# Mutations in a minibinder against a cyanobacterial phytochrome domain

Target, from a phytochrome chromophore attachment site domain-containing protein of Cyanophyceae: MMNSSKRGLSEVLSRITNKLQQDSLVNDALHELRKILNVDRVVLYYFYAQWKGQVTFESLSDRKYSIIGSTGPEECFNLEYAELYLAGRIKLTDDIESATISDCHRDFLRSLQVRSNLVAPVLTNGKLWGLLVAHQCNDVKTWQISDVDSIRQYSHNLSAAPSISEL

Starting minibinder, 84 residues: MTLEEKEVNQAFSIFAKALQAMEEAKTREERLKVIKHYGKFAEPYPKDIKRKGLEAARKLRLDTGADPKKIDEYVDMIKKELIN

Modelled complex:
């Protein structure tokens, strides 16, 4: 039997996931971004607490790359790392195997089939709602200036989506 | 995409990653190690290409909320070690 705090969290995450899936602005934005970047996966990672979140929406090149509902890896991060995203920092990782990231973070990305990673914060009402994340899974990718400009623009546009801004 | 554009994008990616790691580092010694690590990847590119890539990386950080004093310090460190 789940306790009421665990049951309550599950209901909140289900409601948010359903709202996002019904939001045409979210759907169009993630699909369009995946095509523009020419990558395997774009996801929204929603934070229900600081560094605790879940993948709540995805656009995929192939169903085999699905990670919907995945959580973690909050144990790999600290407040200073979170502060960079809250300030607006976009994180680029061309190849997880050669990147200057912790072993904890690298192992997490490996478990999700990630080779390349591009992460932008979704900021709304002065808070870090979550992350807009692009993954190349089948090969490494060098993120170009135009790729970064694109994810930045789409992350900004998402901050006004009804399912995100009206929570 | 031209050869120059491709090379500038490669240099941009290298220096964007270097600036990221320098911001996450706690000490000047750690930041110099970051510069040494990424300098190996930047070595093949001409100075003018490195300058263009670094400026694009600098602009990205300034446009995404970084403290200008810190970013300009880190850019100056990169220039001293890898470009000038």
């Amino acid at each position: 039997m789940m306790n009421s705090s665990k049951r309550g969290l599950s209901e909140v995450l289900s409601r948010i996931t359903n709202k996002l899936q019904q939001d045409s602005l979210v759907n169009d934005a993630l699909h369009e971004l995946r095509k523009i970047l020419n990558v395997d996966r774009v996801v929204l990672y929603y934070f229900y607490a600081q560094w605790k979140g879940q993948v709540t929406f995805e656009s995929l090149s192939d169903r085999k790359y699905s990670i919907i509902g995945s959580t973690g890896p909050e144990e790999c991060f600290n407040l200073e790392y979170a502060e960079l995203y809250l300030a607006g920092r976009i994180k680029l990782t061309d190849d997880i195997e050669s990147a200057t990231i912790s072993d904890c973070h690298r192992d997490f990305l490996r478990s999700l089939q990630v080779r390349s990673n591009l992460v932008a914060p979704v900021l709304t009402n002065g808070k870090l709602w979550g992350l807009l994340v692009a993954h190349q899974c089948n090969d490494v990718k060098t993120w170009q200036i135009s790729d970064v400009d694109s994810i930045r623009q789409y992350s900004h546009n998402l901050s006004a989506a009804p399912s995100i801004s009206e929570l | 995409m031209t050869l120059e554009e491709k090379e500038v994008n490669q240099a941009f990616s290298i220096f964007a990653k270097a600036l990221q790691a320098m911001e996450e580092a706690k000490t000047r010694e750690e930041r110099l190690k970051v510069i040494k690590h990424y300098g190996k990847f930047a070595e093949p590119y001409p100075k003018d290409i490195k300058r263009k890539g670094l400026e694009a990386a600098r602009k990205l950080r300034l446009d995404t909320g970084a403290d200008p004093k810190k970013i300009d310090e880190y850019v100056d460190m990169i220039k001293k070690e890898l470009i000038n």

The site on the target comprises a strand (Lys91 to Thr93), neighbouring loops bearing Arg89, Asp94 and Thr100, and helical residues including Leu84, Ile145, Val148 and Arg152. The binder's first helix lies along the strand, its second reaches Thr100, and its third meets Ile145 and Val148.

All structures and binding outcomes here are computed predictions, not measurements. Each candidate is made from, and compared with, the baseline: the best design so far. Mutated positions always belong to the binder.

## Glutamine 10 to methionine and serine 13 to glutamate

Predicted affinity is much lower, and no reliable pose emerges. In the first helix, Gln10 grazes target Thr142, while Ser13 hydrogen-bonds to target Asp94. A glutamate could repel that aspartate, but the two mutations cannot be judged separately.

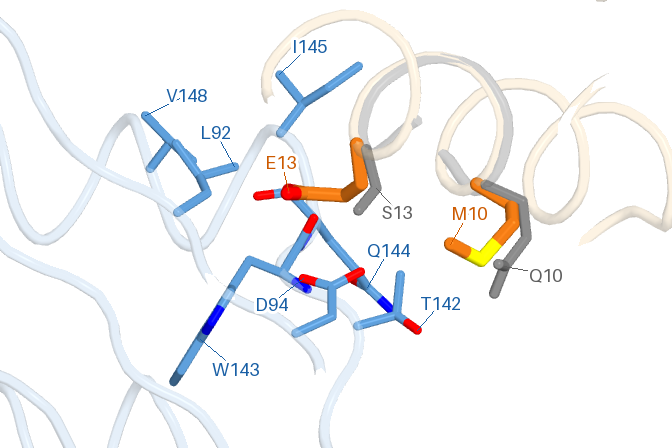
Met10 and Glu13 overlaid on the baseline pose near target Asp94 and Thr142, with old side chains gray, new ones orange and target residues blue. Throughout, dashed lines are the polar contacts of just the one model drawn; some don't hold up in repeat predictions, and the text doesn't count them.

## Arginine 61 to methionine

This mutation is predicted to be deleterious. Arg61, in the third helix, rests against target Arg89, whereas methionine finds no lasting partner. Binder Gln20 and Glu23 gain polar contacts around Arg89, which apparently do not compensate.

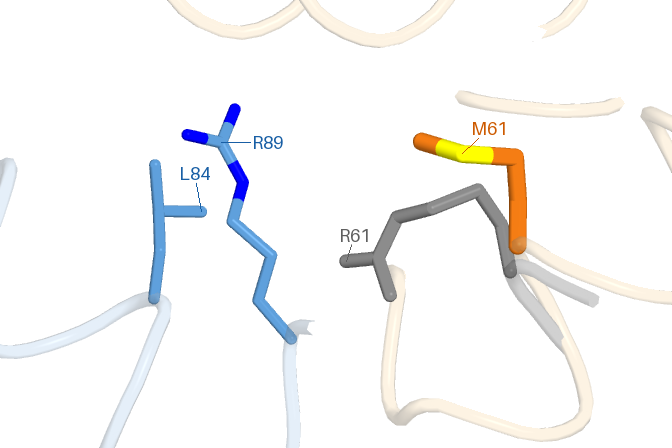
Arginine 61 to methionine, with target Leu84 and Arg89.

## Glutamate 23 to tyrosine

The candidate is predicted to bind more weakly. Both side chains touch target Leu84 from the first helix, but binder Phe12 loses target Leu92 and binder Tyr38 loses target Thr100. Replacing this acid may shift how the whole binder sits.

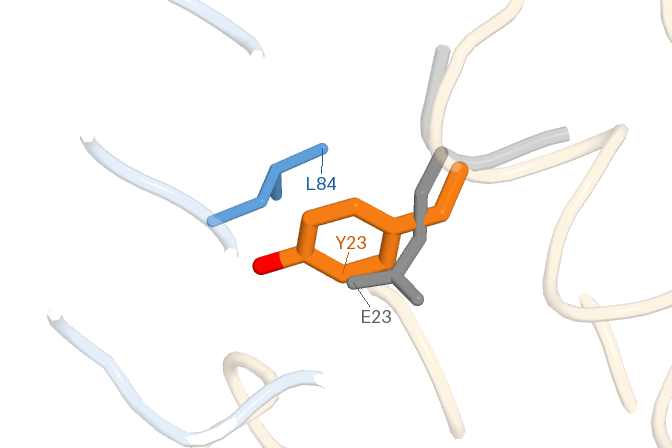
Glutamate 23 to tyrosine, beside target Leu84.

## Alanine 18 to leucine and alanine 56 to methionine

Predicted affinity is higher, and the pair enters the baseline. Position 18, in the first helix, has no steady target contact either way. In the third helix, Met56 meets target Ile145 as alanine does, perhaps covering it more fully. The gain comes despite lost contacts, including binder Asp63's salt bridge to target Arg152, and cannot be assigned to either mutation.

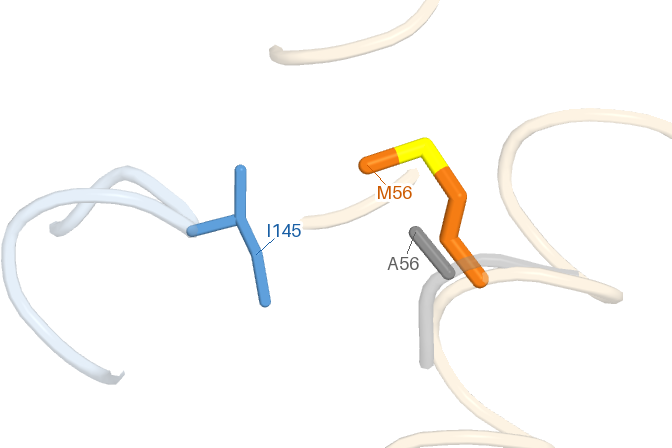
Alanine 56 to methionine, beside target Ile145.

## Leucine 60 to aspartate

This change is predicted to be strongly deleterious, leaving the binder's placement uncertain. Leu60 packs against target Val148 from the third helix. Aspartate would bring a charge to this nonpolar contact, where shedding its water is probably costly.

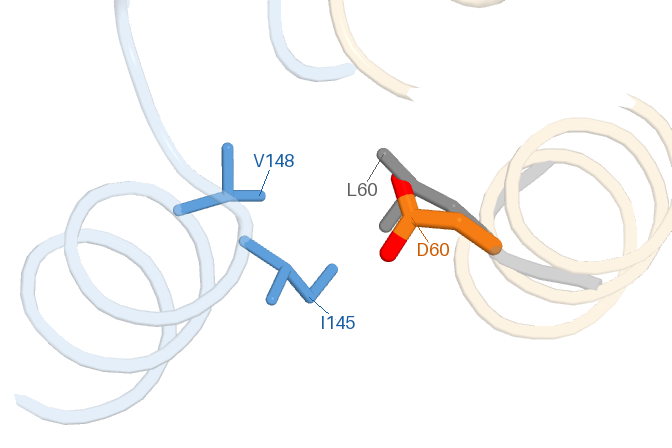
Leucine 60 to aspartate, overlaid on the baseline pose near target Ile145 and Val148.

## Valine 34 to alanine

The mutation is predicted to be neutral and is not retained. Val34, in the second helix, touches target Thr100, and the shorter alanine does not. That contact seems to contribute little.

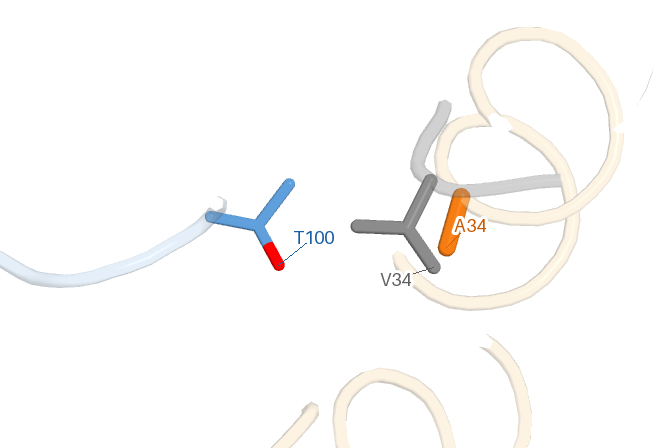
Valine 34 to alanine, near target Thr100.

## Leucine 60 to tyrosine and threonine 64 to glutamate

Predicted affinity falls sharply, and the complex has no dependable pose. In the baseline, Leu60 contacts target Val148, while Thr64 lies against target Arg152 and makes a main-chain hydrogen bond with target Arg89. Either larger, more polar replacement might fit poorly, and their effects are not separable.

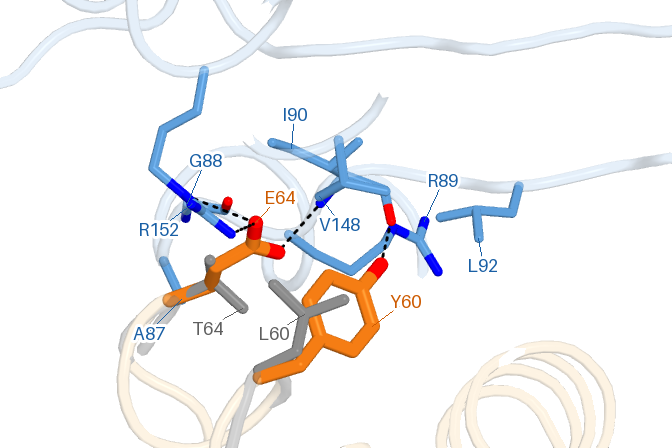
Tyr60 and Glu64, with target Arg89, Val148 and Arg152.

## Glutamate 23 to lysine

The candidate is predicted to bind far more weakly. Lysine packs against target Leu84, which glutamate only brushes in this baseline, but binder Tyr38 and Arg61 lose their packing with target Thr100 and Arg89, respectively. Since tyrosine also lowers predicted affinity, the negative charge may be useful near the target's basic Arg89 and Lys91.

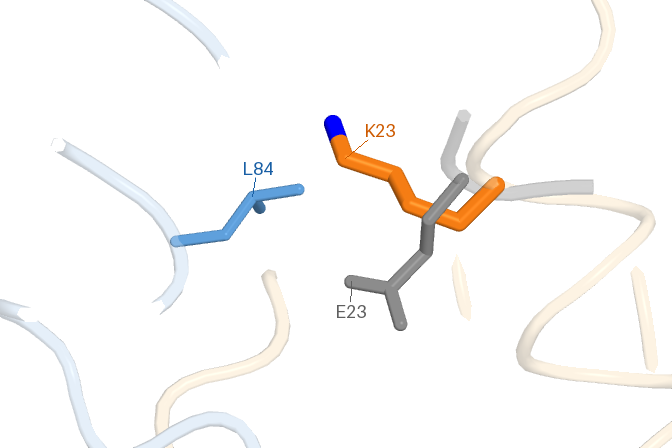
Glutamate 23 to lysine, beside target Leu84.

## Threonine 64 to tryptophan

Predicted affinity is far lower, and the binder cannot be placed with confidence. Thr64 sits at the end of the third helix, between target Arg89 and Arg152. A bulky indole ring probably lacks room there.

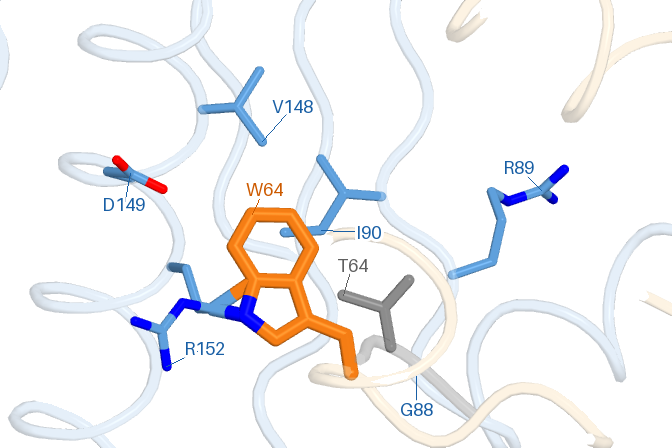
Threonine 64 to tryptophan, with target Arg89, Ile90 and Arg152.

## Glutamine 20 to methionine

This substitution is predicted to be highly deleterious. Gln20, in the first helix, packs against target Lys91 and Leu92 and hydrogen-bonds to the Leu92 backbone. Methionine spreads its contacts from Arg89 through Leu92 but cannot form that bond. The exposed strand edge appears to need a polar partner more than added packing.

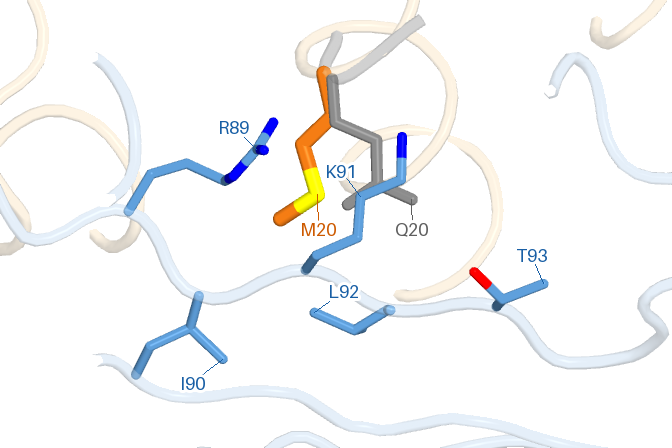
Glutamine 20 to methionine, along target Arg89 to Thr93.

## Lysine 26 to glutamine

Predicted affinity is essentially unchanged, so the baseline stands. In this baseline, the loop residue Lys26 only skims target Asn78 and Glu80. Glutamine hydrogen-bonds to Glu80, but a peripheral bond that competes with water may be worth little.

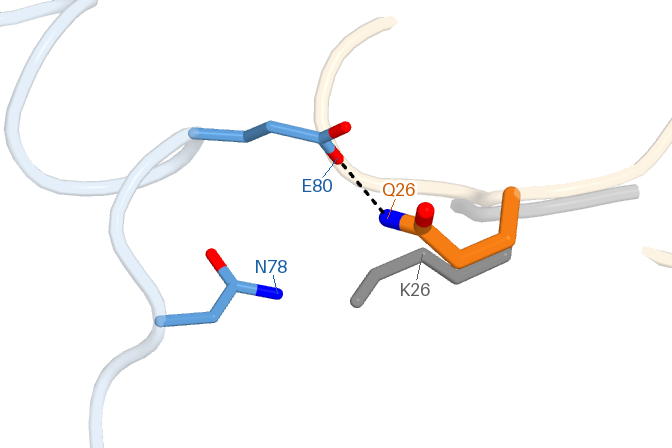
Lysine 26 to glutamine, near target Asn78 and Glu80.

## Lysine 17 to alanine

The candidate is predicted to bind much more weakly and has no well-defined pose. Lys17 reaches from the first helix to pack against target Asp94 and form a salt bridge with it. Alanine offers neither the reach nor a polar group, which probably explains the loss.

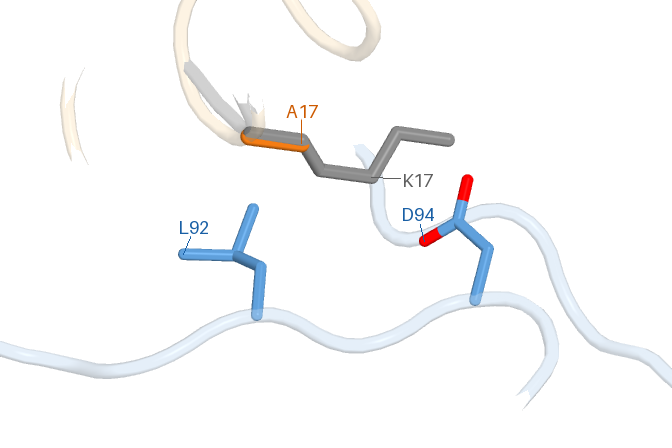
Lysine 17 to alanine, overlaid on the baseline pose near target Leu92 and Asp94.

## Alanine 21 to serine and leucine 60 to glutamate

Together these are predicted to be strongly deleterious, and no trustworthy pose results. Ala21, in the first helix, makes only glancing contact with target Thr100. Glu60 would put an acid beside target Val148, as Asp60 does, making it the likelier cause, although a role for Ser21 is not excluded.

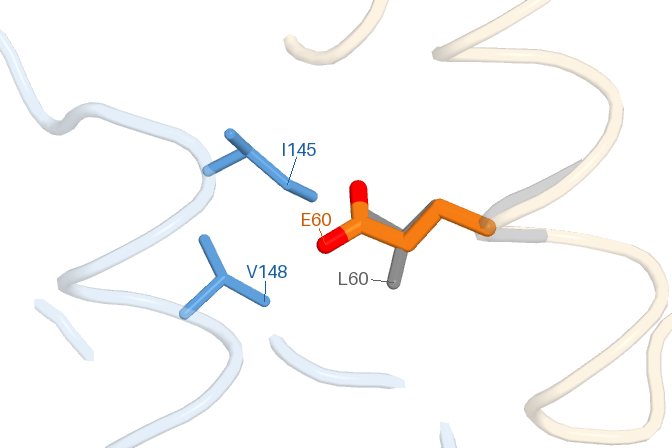
Leucine 60 to glutamate, overlaid on the baseline pose near target Ile145 and Val148.

## Glutamine 20 to asparagine

The candidate is predicted to bind more tightly and becomes the baseline. The shorter amide gives up packing on target Leu92, but keeps the bond to its backbone and adds another to the backbone of target Ile90. Binder Phe12 regains target Val148, while binder Thr64 loses its main-chain bond to target Arg89. Taken with the methionine result, this suggests that backbone hydrogen bonding is what position 20 contributes most.

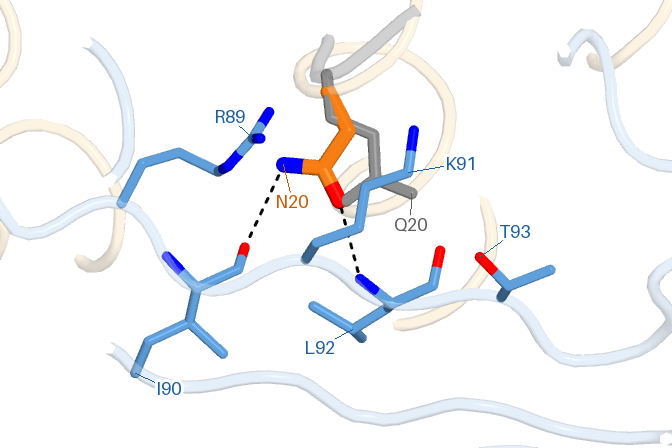
Glutamine 20 to asparagine, along target Ile90, Lys91 and Leu92.

## Glycine 65 to methionine

Predicted affinity is lower. Gly65, in the loop after the third helix, scarcely reaches target Ala87, whereas methionine packs against it and forms a main-chain hydrogen bond. Binder Thr64 trades its packing on target Arg152 for Gly88, and binder Asp63 regains its salt bridge to Arg152. These contacts do not explain the decline; the loop may need glycine's flexibility.

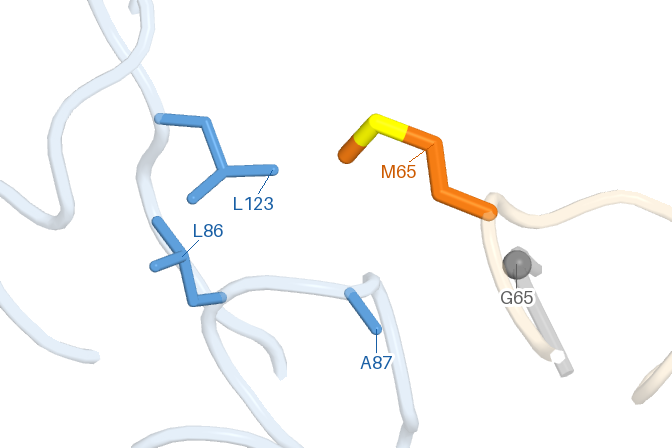
Glycine 65 to methionine, with target Leu86, Ala87 and Leu123.

## Phenylalanine 12 to leucine

This mutation is predicted to be severely deleterious. From the first helix, Phe12 covers target Gln144, Ile145 and Val148, while leucine reaches only Ile145. Binder Met56 also loses Ile145, and binder Ser13 and Tyr38 lose hydrogen bonds to the target. The broad ring seems to seat the surrounding interface.

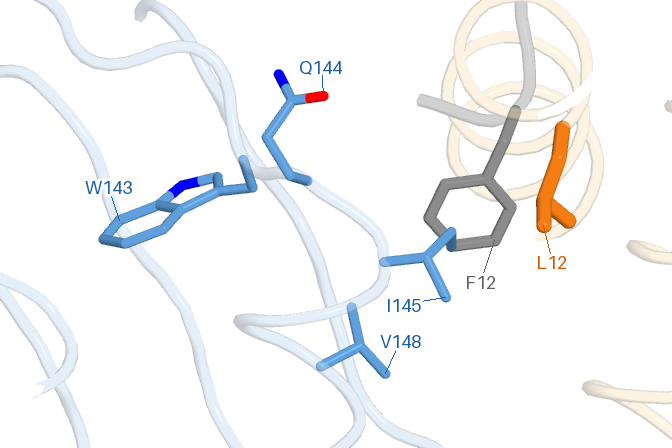
Phenylalanine 12 to leucine, with target Gln144, Ile145 and Val148.

## Lysine 17 to glutamine

The change is predicted to be beneficial and is carried forward. Glutamine gives up the salt bridge to target Asp94 but hydrogen-bonds to both its side chain and its backbone. It keeps the packing on target Leu92 and Asp94 and adds Thr93, while binder Phe41 gains target Ser98. Considered alongside alanine, this implies that the position needs a long polar side chain, not necessarily a charge.

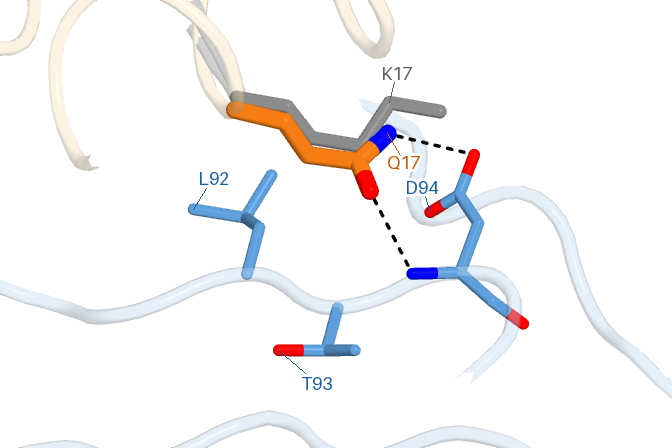
Lysine 17 to glutamine, with target Leu92, Thr93 and Asp94.

## The resulting design

The best design overall carries Gln17, Leu18, Asn20 and Met56. Its predicted affinity is much higher than that of the starting design, and its interface is modelled with confidence.

Final sequence: MTLEEKEVNQAFSIFAQLLNAMEEAKTREERLKVIKHYGKFAEPYPKDIKRKGLEMARKLRLDTGADPKKIDEYVDMIKKELIN

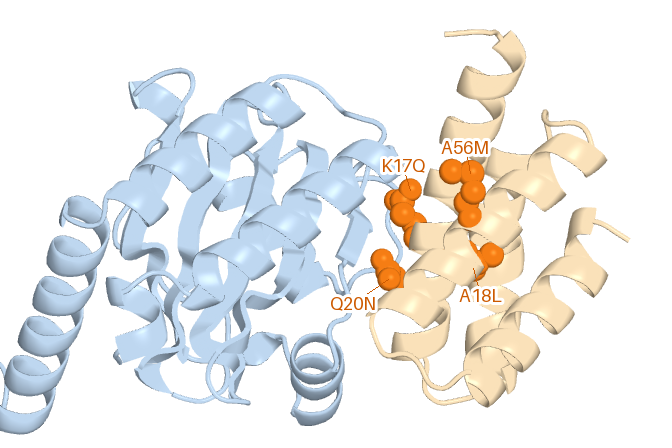
The final complex, with the target pale blue, the binder pale orange and side chains that differ from the start as orange spheres.

## What the target wants from a binder

The predictions favor nonpolar cover over target Ile145 and Val148, supplied by a broad aromatic ring at binder position 12 and leucine at 60. Methionine at 56 adjoins them, though its predicted benefit is seen only together with Leu18. Along the target strand, they favor amides that hydrogen-bond to the backbone: asparagine at 20 for Ile90 and Leu92, and glutamine at 17 for Asp94.

They also favor keeping binder Glu23, Arg61, Thr64 and Gly65, while positions 26 and 34 tolerate the changes tried. Best avoided are an acid at 60, lysine or tyrosine at 23, a large ring at 64, a smaller side chain at 12, and loss of the polar group at 17 or 20. Additional contacts alone do not ensure higher predicted affinity.